The site on this target, an antibiotic biosynthesis monooxygenase from Actinomycetota (possibly one domain of the protein), posed a problem of mixed chemistry. Its helices presented aromatic and aliphatic side chains among basic ones, while a nearby loop was acidic. A binder had to cover the nonpolar surface without stranding charges or hydrogen-bonding groups away from water. All structures and binding effects described here were predicted by computation, not measured in the laboratory.

The target sequence was: MFGTFHALWTFDVTDSESWNIAARKSLSVLQARPGFISANIFHSADSPERYLVQTDWQDVGSYRRALGSTEAKIEVWPFLADMHDEPTAFEKLFTMNLDSATEYETSVNDGV

The starting binder, a 112-residue nanobody, was: EVQLVESGGGLVQAGGSLRLSCVASGIDLEDEMMAWYRQPPGNERDWVATIYGDGTLYADSVKGRFTVSRDNAKNTLYLQMNSLEPEDTATYYCWDFFRNIWGQGTLVTVSS

Predicted structure:
């Protein structure tokens, strides 16, 4: 069973007001795209400039098509231009909840 | 292995033109979200331009002077730089956004 796809973007932010406006606008554009599941913005508890944006997608194809949209070019590409240069592309491997645990296959090592 | 190799940097007089190349191996550039970044001496990296699908986007500082393009047959990304100014002096990098892969950079020096 294959898990969902997750794009994680990290930023070092000096102007949190303008950054938060741009981030929320970017997420609103992505929210409207097929295959969007959810998104979260996190602020680091230890590094006051560090933010993490998590976006969750049905699969990598839906994520890539969302970034190719006209609205994403206008509203999302400029926001992502300043992100920290770390890996962003993750496949869900394992989920644990209060009452359950689930293992997932990944496309990287899958010979299906 | 995915690799990006920039070339075409050098010394150029203000008002001149230069074309940078980024040759890719291990991926098809046609399917990737590609960008040019530059790092001026002693400063942080600045976004220059992005190309993905049929879309392109430029930083305000280069709009109208620089053109990003690709040649899918040669698997090569280009940055045509016209009307160069001393402020354009930097090391220029190509970057694959989806894979978080950088080239080694090519130095452009614009003299007055």

Residues are numbered sequentially along each chain, not by an antibody scheme. In the starting model, the binder's CDR2 lay against target Trp77, its CDR3 covered Leu67, Leu80 and Met83, and its framework met Ala81 and Asp85. Each step mutated the baseline, meaning the best design so far, and was compared with it.

## Step 1: Positions 55 and 57

Computationally, the binder carrying Gly55Leu/Leu57Phe bound far less favorably than the baseline. In CDR2, Gly55 had only grazed target Lys73 and Trp77, while Leu57 rested on Trp77 and Pro78. The variant could not be placed reliably on the target. Added bulk may have crowded the helix, but this step could not say which mutation was responsible.

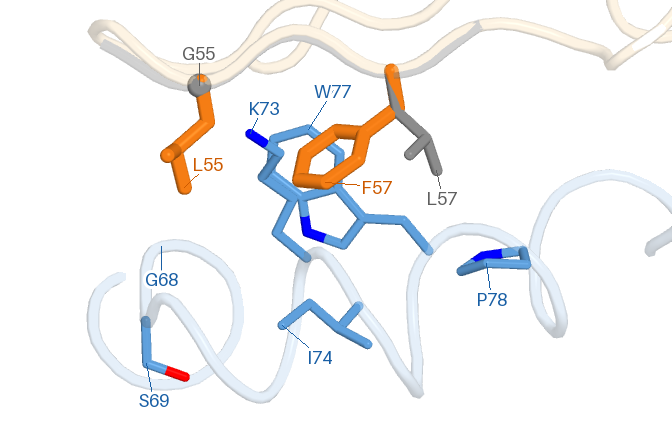
Gly55Leu/Leu57Phe laid onto the earlier pose near target Lys73, Trp77 and Pro78, with old side chains gray, new ones orange and target residues blue. Here and below, any dashes link polar atoms that lie close in one sampled model; some don't hold up in repeat predictions, and the text doesn't count them.

## Step 2: Position 52

With Tyr52Phe, the modelled complex seemed more loosely bound. The new CDR2 ring still lay against target Leu67, Gly68 and Trp77, but the hydrogen bond to the backbone of Arg64 was gone. Because phenylalanine lacks only tyrosine's hydroxyl, that bond probably accounted for the difference.

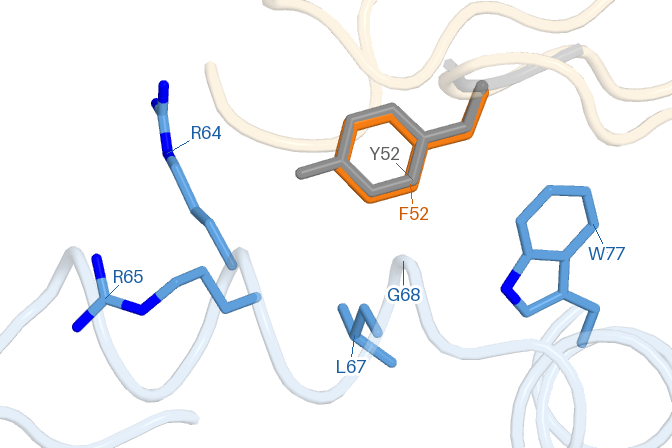
Tyr52Phe with target Arg64, Leu67, Gly68 and Trp77.

## Step 3: Position 100

The predicted binding verdict for Asn100Arg was steady, and the baseline was kept. In CDR3, Asn100 had hydrogen-bonded to the backbone of target Glu86 and packed against Pro87. Arginine kept that bond, added another to the His84 backbone and formed a salt bridge with Asp85, but left Pro87. Meanwhile, binder Arg45 lost its packing and salt bridge with Asp85, and binder Trp95 came away from Met83. The gains and losses apparently cancelled, with one arginine replacing another on the same carboxylate.

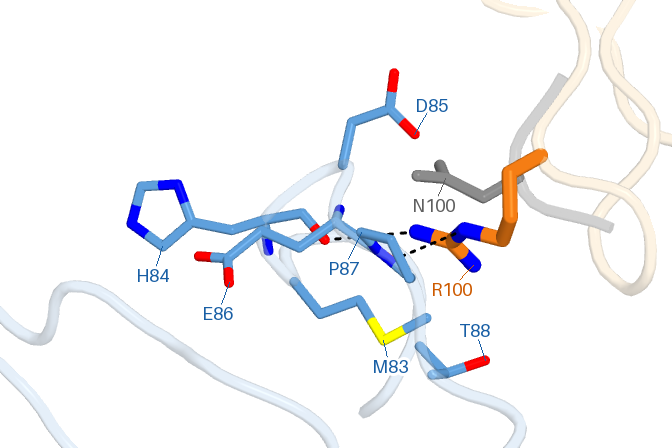
Asn100Arg with target His84, Asp85, Glu86 and Pro87.

## Step 4: Position 55

With Gly55Asp in place, predicted binding was stronger than for the baseline. Where glycine had made only glancing contact, aspartate packed against target Lys73 and Trp77 and formed a salt bridge with the lysine. Elsewhere, binder Met33 gained contact with Leu67, and binder Arg45 stopped packing against Asp85. A short acidic side chain facing a positive charge offered a plausible explanation, and this variant became the baseline.

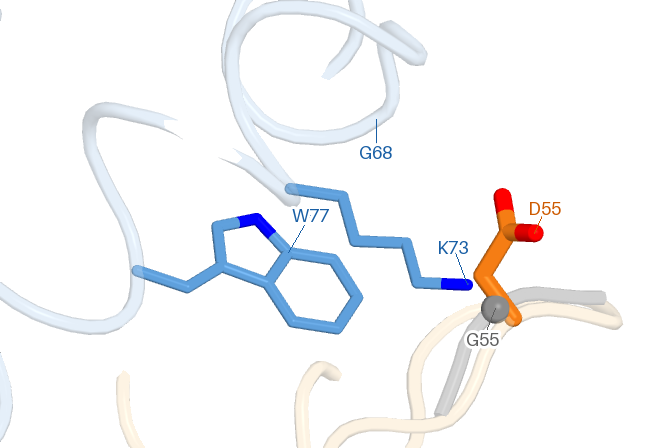
Gly55Asp with target Gly68, Lys73 and Trp77.

## Step 5: Position 32

For the Glu32Asp variant, the computed strength of binding fell sharply. Glu32 in CDR1 had formed a salt bridge with target Arg64, whereas aspartate made no lasting contact, and binder Met33 also lost Leu67. The charge was unchanged, so a side chain shorter by one methylene was probably unable to reach the arginine.

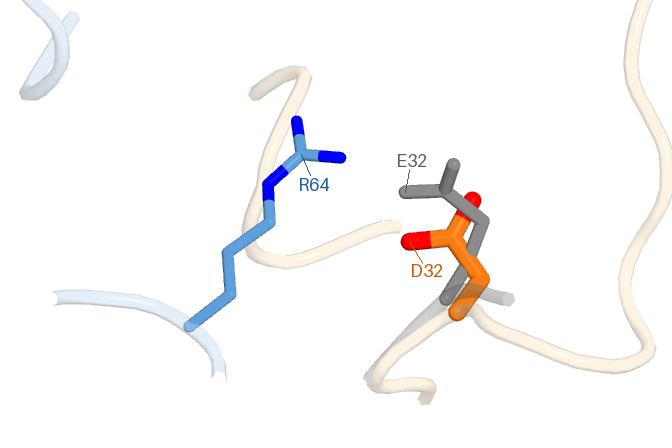
Glu32Asp with target Arg64.

## Step 6: Positions 31 and 57

Computationally, the binder carrying Asp31Trp/Leu57Met compared unfavorably with the baseline. Asp31 in CDR1 had only brushed target Arg64, and Trp31 hydrogen-bonded to it through the binder's backbone. Met57 kept leucine's contacts with Trp77 and Pro78 and extended to Lys73, although binder Met33 lost Leu67. These contacts did not clearly explain the decline, and neither mutation was tested alone.

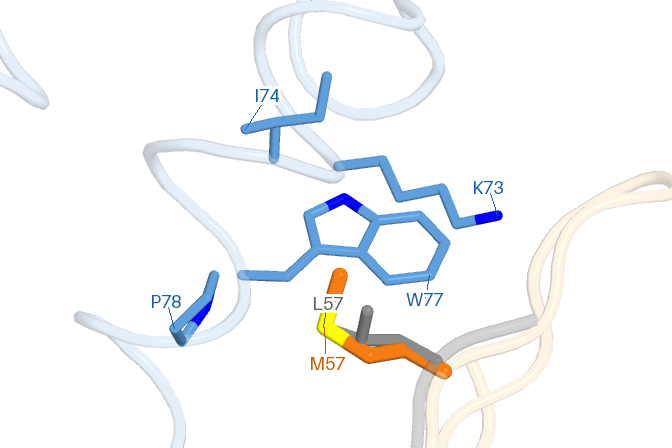
Leu57Met with target Lys73, Trp77 and Pro78.

## Step 7: Position 98

With Phe98Tyr, the complex seemed far more loosely bound in the prediction. Phe98 in CDR3 had nestled against target Tyr63, Arg64 and Leu67, but the variant yielded no trustworthy binding pose. The added hydroxyl may have lacked room, or a polar partner to repay the cost of burying it.

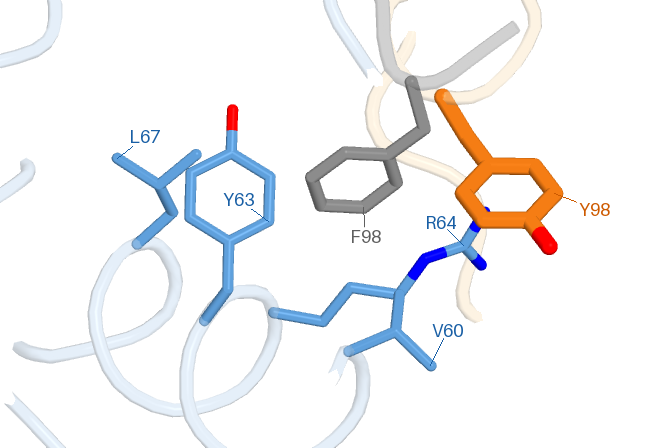
Phe98Tyr laid onto the earlier pose near target Val60, Tyr63, Arg64 and Leu67.

## Step 8: Position 57

For Leu57Phe, the computed verdict was much worsened binding. Leucine had fitted against target Trp77 and Pro78, and with phenylalanine the binder's position became uncertain. A rigid ring probably suited this spot less well than an aliphatic chain. Since the mutation was damaging alone, it could have sufficed to cause the result of step 1, leaving the effect of Leu55 unknown.

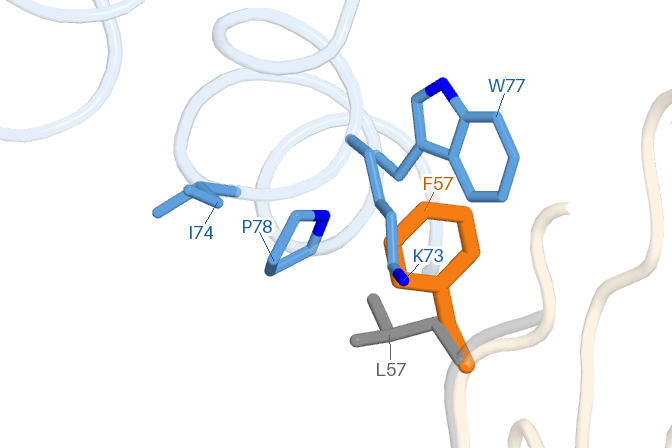
Leu57Phe laid onto the earlier pose near target Lys73, Ile74, Trp77 and Pro78.

## Step 9: Positions 99 and 100

With Arg99Asn/Asn100Tyr in place, modelled binding was stronger than for the baseline. Binder Arg99 had held a positive charge close to target Arg64, whereas the neutral asparagine merely skimmed it. In this baseline, Asn100 had hydrogen-bonded to the backbones of target Asp85 and Glu86 and packed against Glu86 and Pro87. Tyrosine gave up the Glu86 bond, but bonded to both the backbone and the side chain of Asp85 and lay along Asp85, Glu86 and Pro87. Relief of repulsion, better coverage of the loop, or both may have helped. The two mutations were carried forward together.

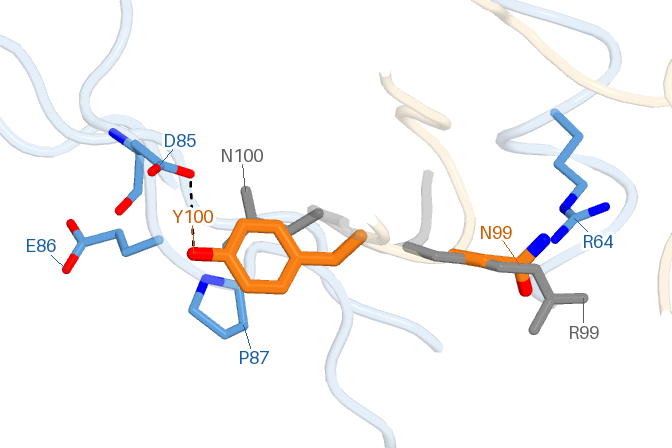
Arg99Asn/Asn100Tyr with target Arg64, Asp85, Glu86 and Pro87.

## Step 10: Position 98

For the Phe98Trp variant, the expected strength of binding diminished. Tryptophan touched the same target residues as phenylalanine, namely Tyr63, Arg64 and Leu67. Binder Tyr100 gained a hydrogen bond to the Glu86 backbone, but binder Glu32 lost its salt bridge with Arg64. The larger ring may have disturbed the arginine, consistent with the limited room suggested by Phe98Tyr.

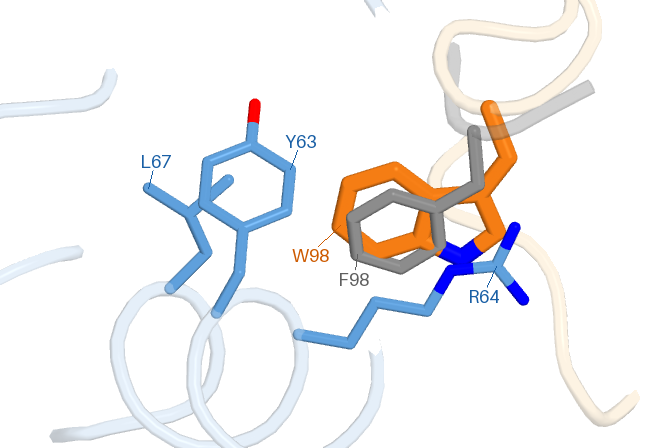
Phe98Trp with target Tyr63, Arg64 and Leu67.

## Step 11: Positions 95 and 98

Computationally, the binder carrying Trp95Leu/Phe98Leu bound much less favorably than the baseline. Trp95 had covered target Met83, and Phe98 had covered Tyr63, Arg64 and Leu67. With both CDR3 rings removed, no dependable complex emerged. Leucine, though also nonpolar, may have left too much space unfilled at either position or both.

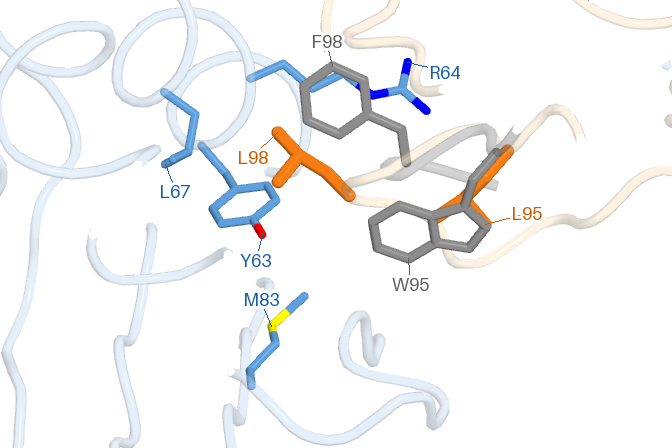
Trp95Leu/Phe98Leu with target Tyr63, Arg64, Leu67 and Met83.

## Step 12: Positions 57 and 100

With Leu57Phe/Tyr100Glu, the predicted complex seemed far looser, and its geometry was uncertain. The mutations replaced the leucine on target Trp77 and Pro78 and the tyrosine lying along Asp85, Glu86 and Pro87. Glutamate might be repelled by that acidic loop, but Leu57Phe had already been severely damaging alone, so little could be concluded about Glu100.

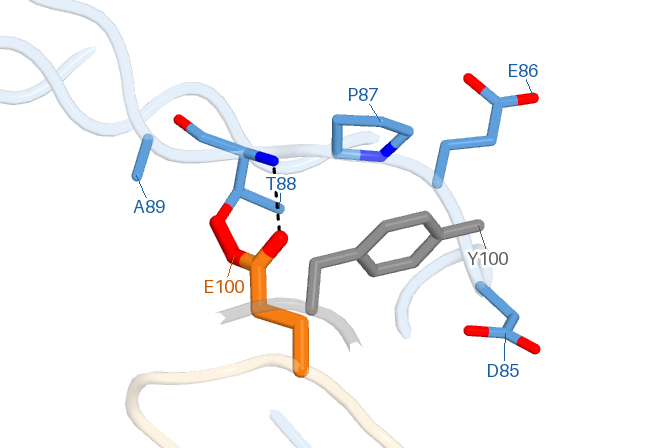
Tyr100Glu with target Asp85, Glu86 and Pro87.

## Step 13: Positions 52 and 100

The predicted verdict on Tyr52His/Tyr100Phe was that binding worsened greatly, with no credible pose to inspect. Tyr52 had bonded to the backbone of target Arg64 while covering Leu67, Gly68 and Trp77, and Tyr100 had bonded to Asp85. Histidine is shorter and more polar than tyrosine, and phenylalanine has no hydroxyl. Both polar anchors may therefore have been lost, although their shares could not be separated.

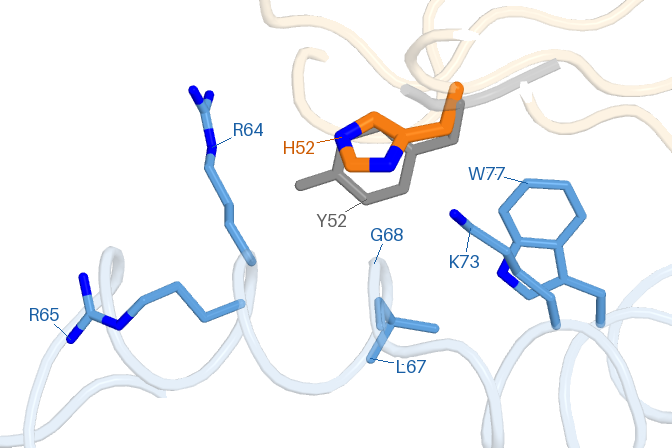
Tyr52His with target Arg64, Leu67, Gly68 and Trp77.

## Step 14: Positions 55 and 98

With Asp55Phe/Phe98Tyr in place, computed binding was far weaker than for the baseline, and the binder found no reliable position. Phenylalanine could not reproduce the salt bridge between Asp55 and target Lys73, and Tyr98 again introduced a hydroxyl where the ring had met Tyr63, Arg64 and Leu67. Step 7 suggested that Phe98Tyr was enough to explain the result.

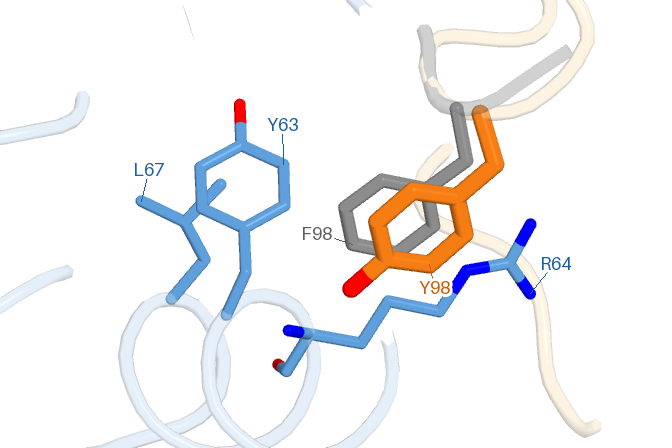
Phe98Tyr laid onto the earlier pose near target Tyr63, Arg64 and Leu67.

## Step 15: Position 50

For the Thr50Trp variant, the predicted strength of binding grew. Thr50 in CDR2 had touched only target Trp77. Tryptophan kept that contact, extended over Leu80 and Ala81, and hydrogen-bonded to the Trp77 backbone, while binder Phe97 lost contact with Leu67. The indole apparently filled available nonpolar space and found an acceptor for its ring NH. This variant became the baseline.

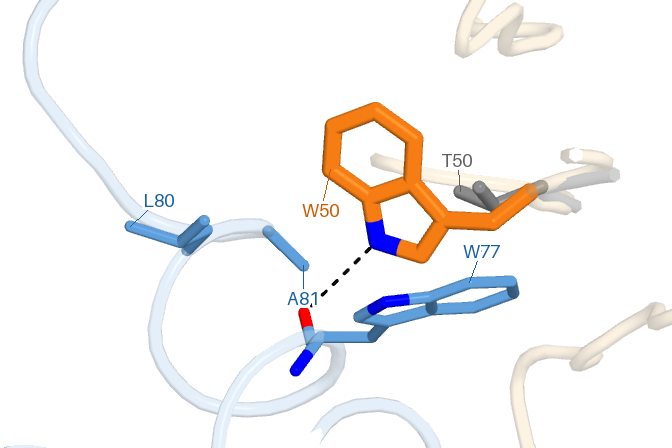
Thr50Trp with target Trp77, Leu80 and Ala81.

## Step 16: Positions 52 and 55

Computationally, the binder carrying Tyr52Arg/Asp55Tyr bound far less favorably than the baseline and gave no convincing pose. The mutations removed the ring that had covered target Leu67, Gly68 and Trp77 and bonded to the Arg64 backbone, along with the carboxylate paired with Lys73. They also introduced a positive charge near these basic residues. Either mutation could have been responsible.

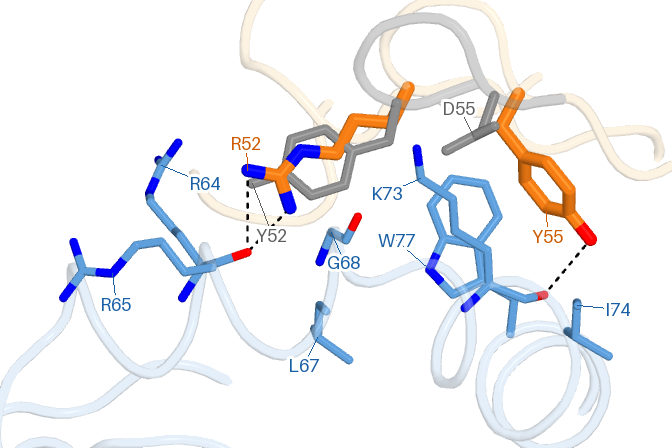
Tyr52Arg/Asp55Tyr with target Arg64, Leu67, Lys73 and Trp77.

## The resulting design

The best design, from step 15, carried Thr50Trp/Gly55Asp/Arg99Asn/Asn100Tyr. It was predicted to bind far better than the starting nanobody, through a confidently modelled interface.

Its sequence was: EVQLVESGGGLVQAGGSLRLSCVASGIDLEDEMMAWYRQPPGNERDWVAWIYGDDTLYADSVKGRFTVSRDNAKNTLYLQMNSLEPEDTATYYCWDFFNYIWGQGTLVTVSS

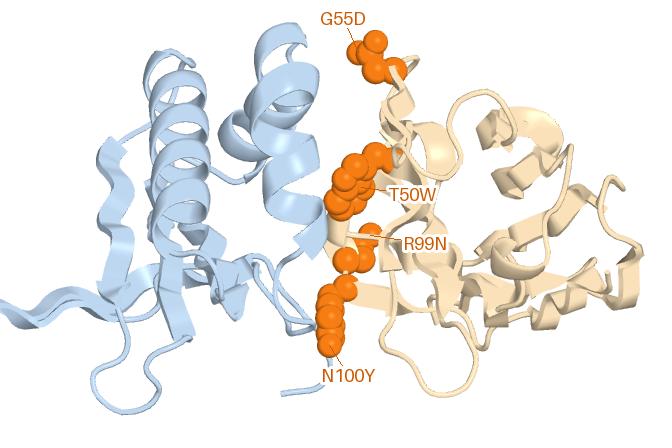
The whole final complex, with the target pale blue, the binder pale orange and side chains that differ from the start shown as orange spheres.

## What the predictions favored

Around target Trp77, the predictions favored tryptophan at binder position 50, tyrosine with its hydroxyl at 52, aspartate at 55 facing Lys73, and leucine at 57. Against target Tyr63, Arg64 and Leu67, phenylalanine was preferred at binder position 98. Glutamate outperformed aspartate at 32, although its salt bridge with Arg64 was not among the final model's contacts. Neutral Asn99 beside Arg64 and Tyr100 on the acidic loop were favored as a pair.

Binder Met33, Trp95 and Phe97 completed the nonpolar cover over target Leu67, Trp77, Leu80 and Met83, and the backbone of binder Thr56 bonded to Lys73. In the framework, Tyr37 and Trp47 met target Ala81, while Arg45 and Trp102 engaged Asp85. None of these was mutated alone, so their importance rested mainly on their modelled contacts.

The changes to avoid, according to the predictions, were phenylalanine at 52 or 57, tyrosine or tryptophan at 98, a shorter acid at 32, and leucines replacing the rings at 95 and 98 together. Overall, the models favored bulk only where there appeared to be room, and polar groups that could reach an available partner.